# Recognition of a Brachyspira cyclophilin-like protein by a minibinder

The target is a cyclophilin-like domain-containing protein from Brachyspira, and the binder is a 68-residue minibinder.

Target sequence: MRFILTFMLFLINCNAFGDNMQNIIITIKNKKYEAILYDNSTTKELIKKFPITITMSDLNGNEKYYNFSKSFSTSSENVANINKGDIMLFGDNCLVIFYKSFSTRYRYTKLGYIKNLEDLENSLGKGDISITFEIEY

Starting binder sequence: MTEEEREQVKQDQSEAEYLLEKYKENPAGFEESGKRKAKELVRKLAKLPPEAIDPGFNFSDFDDIMNS

Computed backbone of the complex, before any changes:
Amino acid sequence: MRFILTFMLFLINCNAFGDNMQNIIITIKNKKYEAILYDNSTTKELIKKFPITITMSDLNGNEKYYNFSKSFSTSSENVANINKGDIMLFGDNCLVIFYKSFSTRYRYTKLGYIKNLEDLENSLGKGDISITFEIEY
Amino acid sequence: MTEEEREQVKQDQSEAEYLLEKYKENPAGFEESGKRKAKELVRKLAKLPPEAIDPGFNFSDFDDIMNS
Repeated sequence: MRFILTFMLFLINCNAFGDNMQNIIITIKNKKYEAILYDNSTTKELIKKFPITITMSDLNGNEKYYNFSKSFSTSSENVANINKGDIMLFGDNCLVIFYKSFSTRYRYTKLGYIKNLEDLENSLGKGDISITFEIEY
Repeated sequence: MTEEEREQVKQDQSEAEYLLEKYKENPAGFEESGKRKAKELVRKLAKLPPEAIDPGFNFSDFDDIMNS
């Protein structure tokens, strides 16, 4: 009985993610994408930098990444699976947008996801890309 | 060095370290574009005066990438 209760408390804690999500706009070239940021200490720190425009680099044909010069608080976890449109933090300063779905052994802090994935991979392209992040009011 | 130049050096070092960690996971499967980017960053950083490089940044960690 006590083991079942402990397991239930763990599940309840996991289900608390994203209770106060933040709508944001990600602009790639001339296209605007609606995205959601989960409510955690990392995303609270990140949105204080918005609006920002950063040049993100391409890696492995499945991600765009950008290394900030300063660190964020983290809640790294083994995510196991990446979905197209996921937004994550690797380590304590690397913002990542994924444009493919795949399995991974890497640990990330979950930040959010892009809602409408239409043409996302084509908009991002293969090379470096300038991306603007802003709060949706 | 300006403050903006110092910030860029910190970002370049952080990006190089990120690419190194990703390379170490699967060197054979790491994309050539990623290897080229890491080599470019390391070469760029190596041209700077030693005092511009964070003491914890170790160029020898990149030997395998640079020779690949």

The site spans several strands and neighbouring loops of the target. The strands supply the hydrophobic and aromatic residues L59, Y65, F90 and C94, alongside the polar D58, E63, N67 and N93. The loops contribute N60, S69, T104, R105, Y106 and Y108, among others. The binder meets this surface with its first helix and the loop that follows.

All structures and binding outcomes here come from computation, not experiment. Each design mutates the parent, meaning the best binder so far.

## L19->Q

The predicted outcome for L19->Q is a large loss of affinity. In the parent, L19 of the first helix rests against target L59 and Y65. With glutamine, no reliable binding arrangement emerges. A polar amide is probably a poor partner for these nonpolar surfaces, and leucine stays.

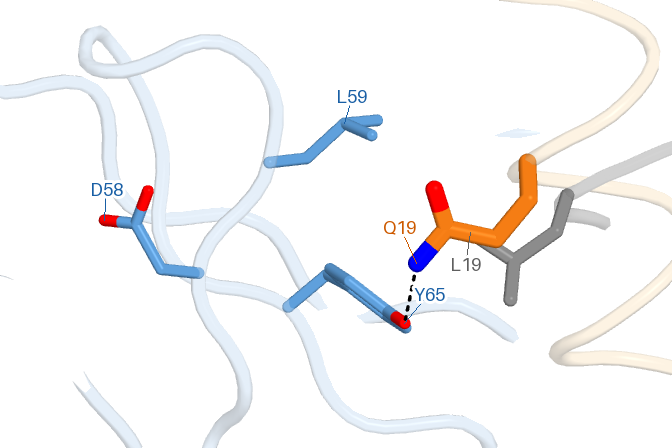
L19->Q is shown with the old side chain in gray, the new one in orange, and target D58, L59 and Y65 in blue. In every panel, a dashed line is a polar contact in that particular model; the discussion ignores those that don't recur across predictions.

## E31->L

Against the target, the E31->L form is predicted to perform worse than the parent. Binder loop residue E31 sits near the like charge of target D58, but it also hydrogen-bonds to the backbone of target N60 and G61. Leucine removes the repulsion and still meets N60 through packing and its own backbone, but its side chain cannot hydrogen-bond. That may explain the decline, which comes despite a new salt bridge between binder K37 and target D128. The mutation is dropped.

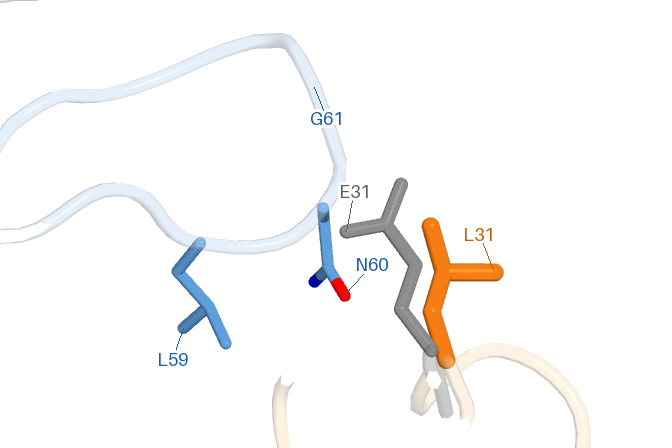
E31->L is shown beside target L59, N60 and G61.

## E21->A

Here E21->A is examined, and predicted binding is enhanced. Both side chains lie against target F90 from the first helix. Alanine plausibly offers the ring a nonpolar contact without bringing along a carboxylate that prefers water. Elsewhere, binder E15 loses its hydrogen bond to target S57, and binder Y18 loses contact with target L59. This design becomes the parent.

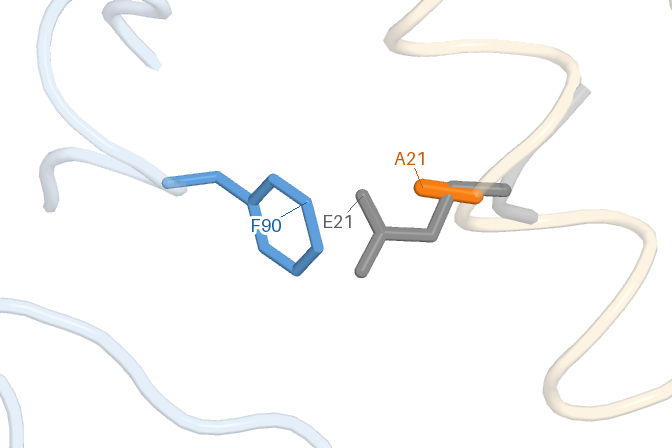
E21->A is shown beside target F90.

## E15->D

The E15->D mutation compromises computed affinity. Binder E15 both touches and hydrogen-bonds to target Y65. Aspartate, one methylene shorter, keeps only the packing, which suggests that reach matters as well as charge. Binder Y18 regains target L59, but binder Q11 lets go of target Y66 and S69, and binder S14 loses its bond to target N93. Glutamate is retained.

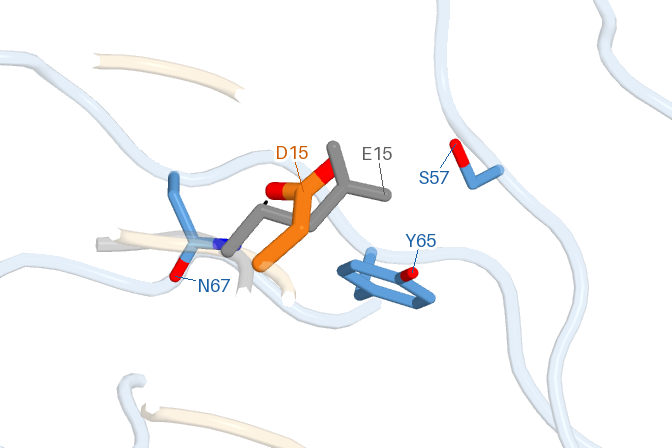
E15->D is shown with target S57, Y65 and N67.

## E25->R

Per the model, E25->R greatly impairs recognition of the target. Binder E25, late in the first helix, leans on target Y106. Arginine keeps that contact, adds packing and a hydrogen bond to the backbone at target R105, and binder Y18 again reaches target L59. These added contacts do not explain the loss, although placing a positive charge beside R105 is a possible cause. The parent stands.

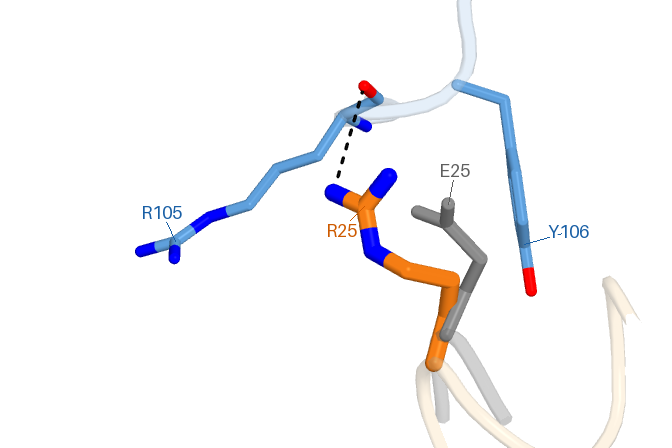
E25->R is shown beside target R105 and Y106.

## Q11->I and E25->H

For Q11->I together with E25->H, the prediction is a large loss of affinity. Isoleucine preserves the first helix's contact with target S69 but cannot make glutamine's hydrogen bond to target Y66. Histidine touches target R105 as well as Y106, and binder E15 recovers its bond to target S57. The lost bond to Y66 may contribute, but neither mutation is tested alone. Both are discarded.

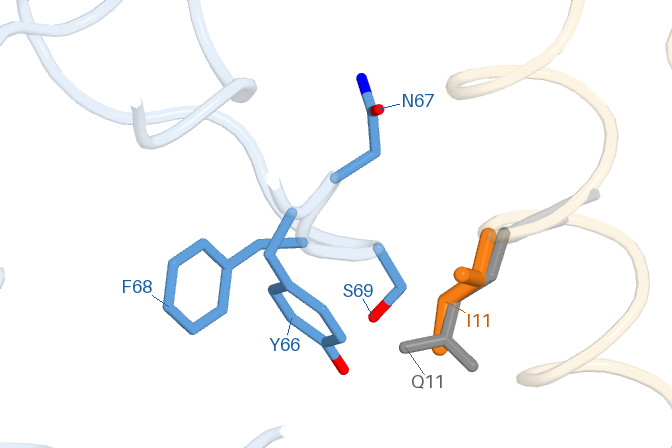
Q11->I is shown with target Y66, N67, F68 and S69.

## A21->G

The A21->G form is expected to perform far worse against the target than the parent. Without its methyl group, binder position 21 leaves target F90 and only grazes target Y106. Glycine also tends to destabilize helices, so both packing and shape may suffer. Alanine, which is kept, seems to supply the contact that glycine lacks without the charge that glutamate brings.

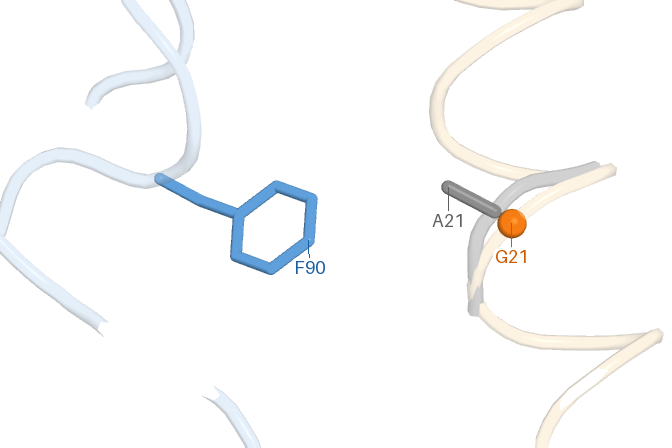
A21->G is shown beside target F90.

## G29->R and E31->D

Here G29->R and E31->D are examined together, and modelled binding is enhanced. Both lie in the binder's loop. Position 29 only brushes target N60 as glycine, and N60 and N62 as arginine. Aspartate at 31 keeps the packing and hydrogen bonds with target N60, loses the bond to target G61, and remains near the negative charge of target D58. The contacts offer no clear reason for the gain, and credit cannot be assigned to either mutation. Both pass into the new parent.

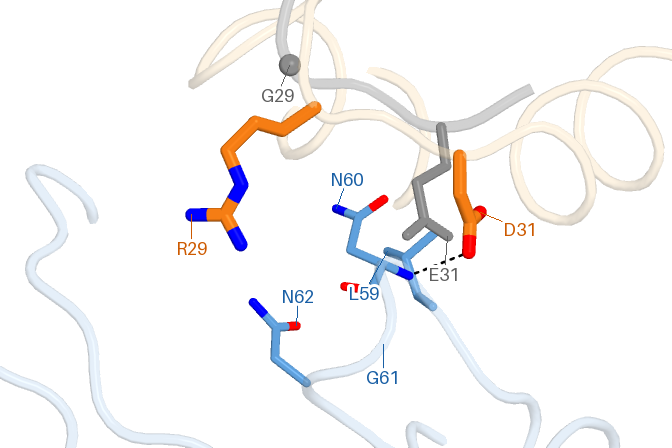
G29->R and E31->D are shown with target L59, N60, G61 and N62.

## S14->Y

The S14->Y mutation boosts predicted affinity. Serine at this first-helix position touches target N67 and hydrogen-bonds to target N93. Tyrosine gives up the N93 bond, retains a backbone hydrogen bond to N67, and spreads across target N67, S69 and N93. The broader contact probably outweighs the lost bond, since an aromatic ring can lie well against polar residues too. Y14 is carried forward.

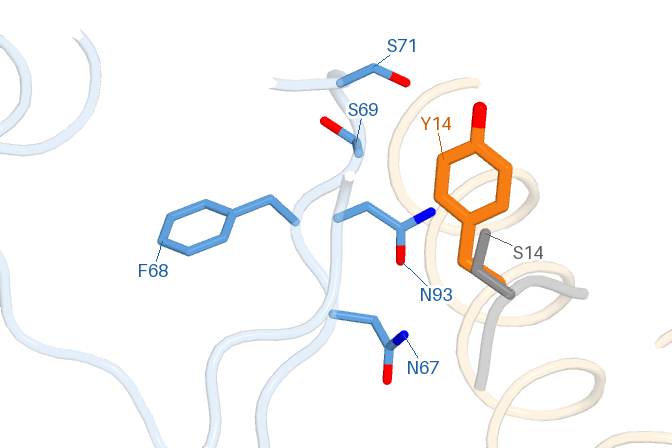
S14->Y is shown with target N67, F68, S69, S71 and N93.

## G34->W

According to the model, G34->W severely impairs recognition. G34, in the binder's second helix, makes only glancing contact with target L59, and the tryptophan design has no dependable bound structure. Sparse contact need not mean spare room: the large indole may crowd the interface or disturb the binder's own fold. Glycine stays.

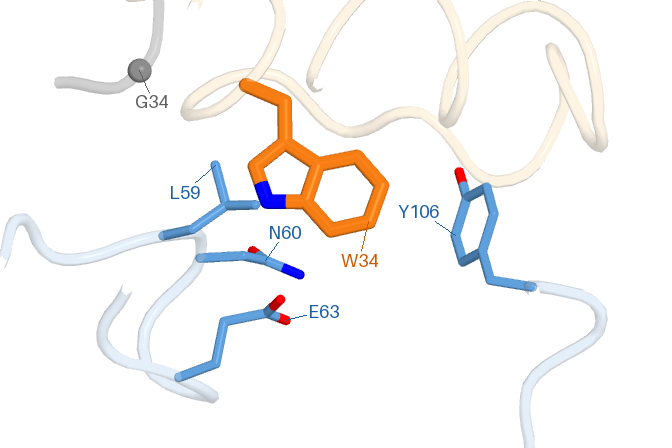
G34->W is shown with target L59, N60, E63 and Y106.

## E25->M and G34->V

The computed outcome for E25->M with G34->V is a large loss of affinity. In this parent, E25 hydrogen-bonds to target T104 and lies against target Y106, while G34 skims target L59. The new design cannot be placed with confidence, so its contacts are unknown. The tryptophan result casts suspicion on added bulk at position 34, but methionine may share the blame. Neither is adopted.

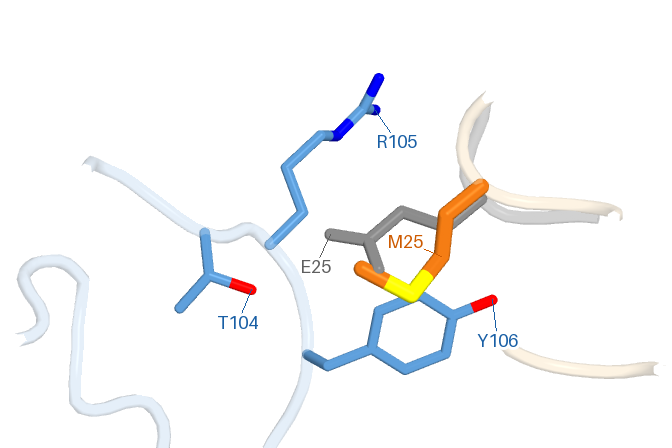
E25->M, overlaid on the parent's pose, is shown with target T104, R105 and Y106.

## E25->Y

Against the target, the E25->Y form is predicted to perform about on a par with the parent. Tyrosine loses the hydrogen bond to target T104 but contacts target R105 in addition to Y106, apparently an even trade. Since arginine touches the same two residues and fares much worse, positive charge looks more troublesome here than size. The parent keeps E25.

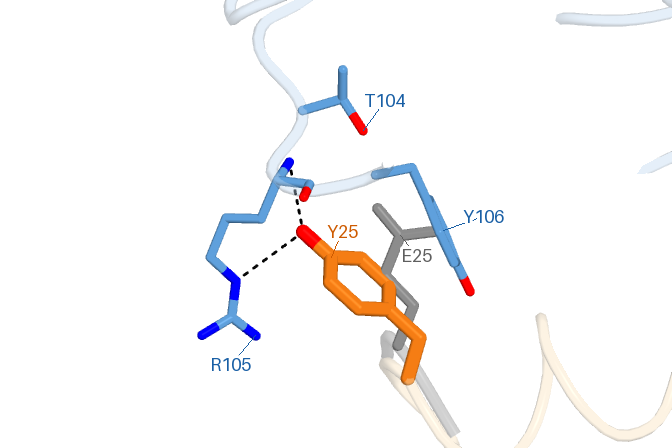
E25->Y is shown with target T104, R105 and Y106.

## K22->Y

Here K22->Y is examined, and predicted binding is sharply diminished. From the first helix, K22 lays its aliphatic stem against target L59, forms a salt bridge with target E63 and hydrogen-bonds to target Y108. The tyrosine design yields no trustworthy complex. A rigid, neutral ring probably cannot replace a flexible chain with a positive tip, and lysine remains.

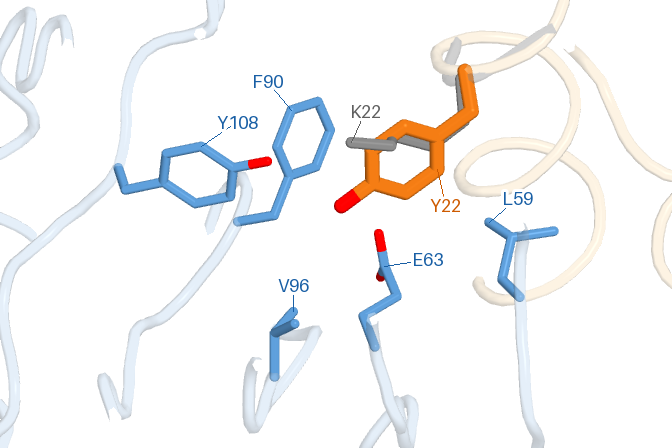
K22->Y, overlaid on the parent's pose, is shown with target L59, E63, F90, V96 and Y108.

## L19->V

The L19->V mutation badly compromises modelled affinity. Leucine spans target L59 and Y65, whereas the shorter valine misses L59 and scarcely reaches Y65. Valine's branching near the backbone also suits a helix less well. Taken with the glutamine result, this suggests that the position needs both nonpolar character and length. Leucine is retained.

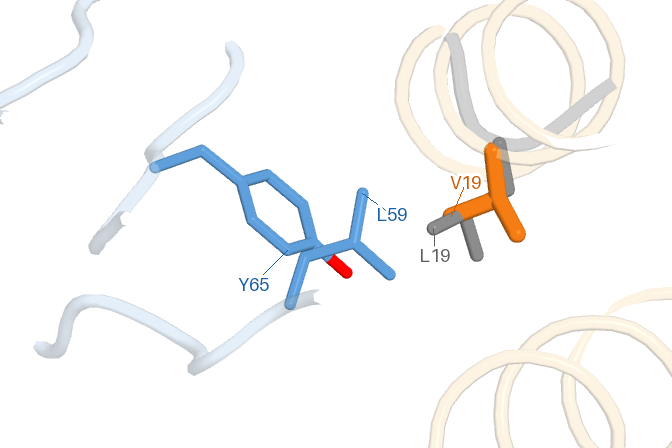
L19->V is shown beside target L59 and Y65.

## E15->G

Per the model, E15->G probably impairs recognition. The parent's glutamate hydrogen-bonds to target Y65 and sits against both Y65 and target N67. Glycine leaves only a faint contact with N67 and may loosen the helix. As with aspartate, shortening the side chain forfeits the Y65 bond, a likely shared cause. The parent is unchanged.

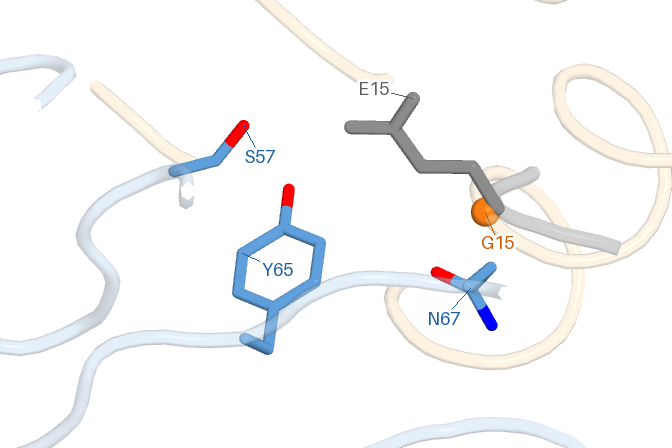
E15->G is shown with target S57, Y65 and N67.

## Y14->S and A21->E

For Y14->S with A21->E, which restores two starting residues, the predicted outcome is a loss of affinity. Serine hydrogen-bonds to target N67 and N93 but lacks tyrosine's packing against target S69 and N93. Glutamate keeps alanine's contact with target F90 and its backbone bond to target Y106. The loss cannot be divided between the two, though it agrees with the earlier gain at each position. Both reversions are rejected.

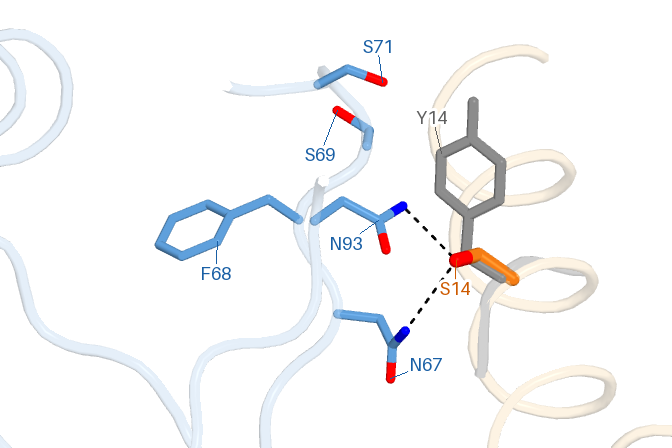
Y14->S is shown with target N67, F68, S69, S71 and N93.

## The final design

The best design carries S14->Y, E21->A, G29->R and E31->D. It is predicted to bind far better than the starting binder, and its interface is modelled with confidence.

Final binder sequence: MTEEEREQVKQDQYEAEYLLAKYKENPARFDESGKRKAKELVRKLAKLPPEAIDPGFNFSDFDDIMNS

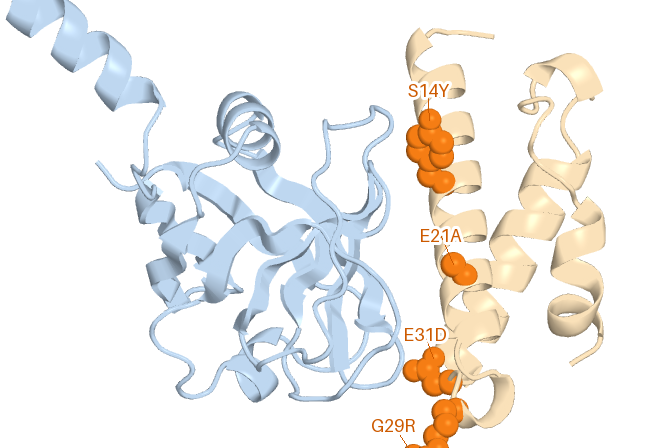
The final complex is shown with the target in pale blue, the binder in pale orange, and side chains that differ from the start as orange spheres.

## What this target wants from a binder

The predictions favor an interface carried by the binder's first helix. They call for leucine at 19 against target L59 and Y65, and for lysine at 22 to reach target E63 and Y108. They prefer small, nonpolar alanine at 21 beside target F90, tyrosine at 14 across target N67, S69 and N93, and glutamate at 15, long enough to hydrogen-bond to target Y65. Binder Y18 and Q11 also supply packing and hydrogen bonds, although Y18 is never mutated and Q11 never alone.

In the binder's loop, the favored combination is arginine at 29 with aspartate at 31 against target N60, a gain seen only as a pair. Binder position 25 accepts glutamate or tyrosine. The predictions argue against arginine at 25, a polar or shorter residue at 19, tyrosine at 22, a shorter side chain at 15, glycine at 21, leucine at 31 and added bulk at 34.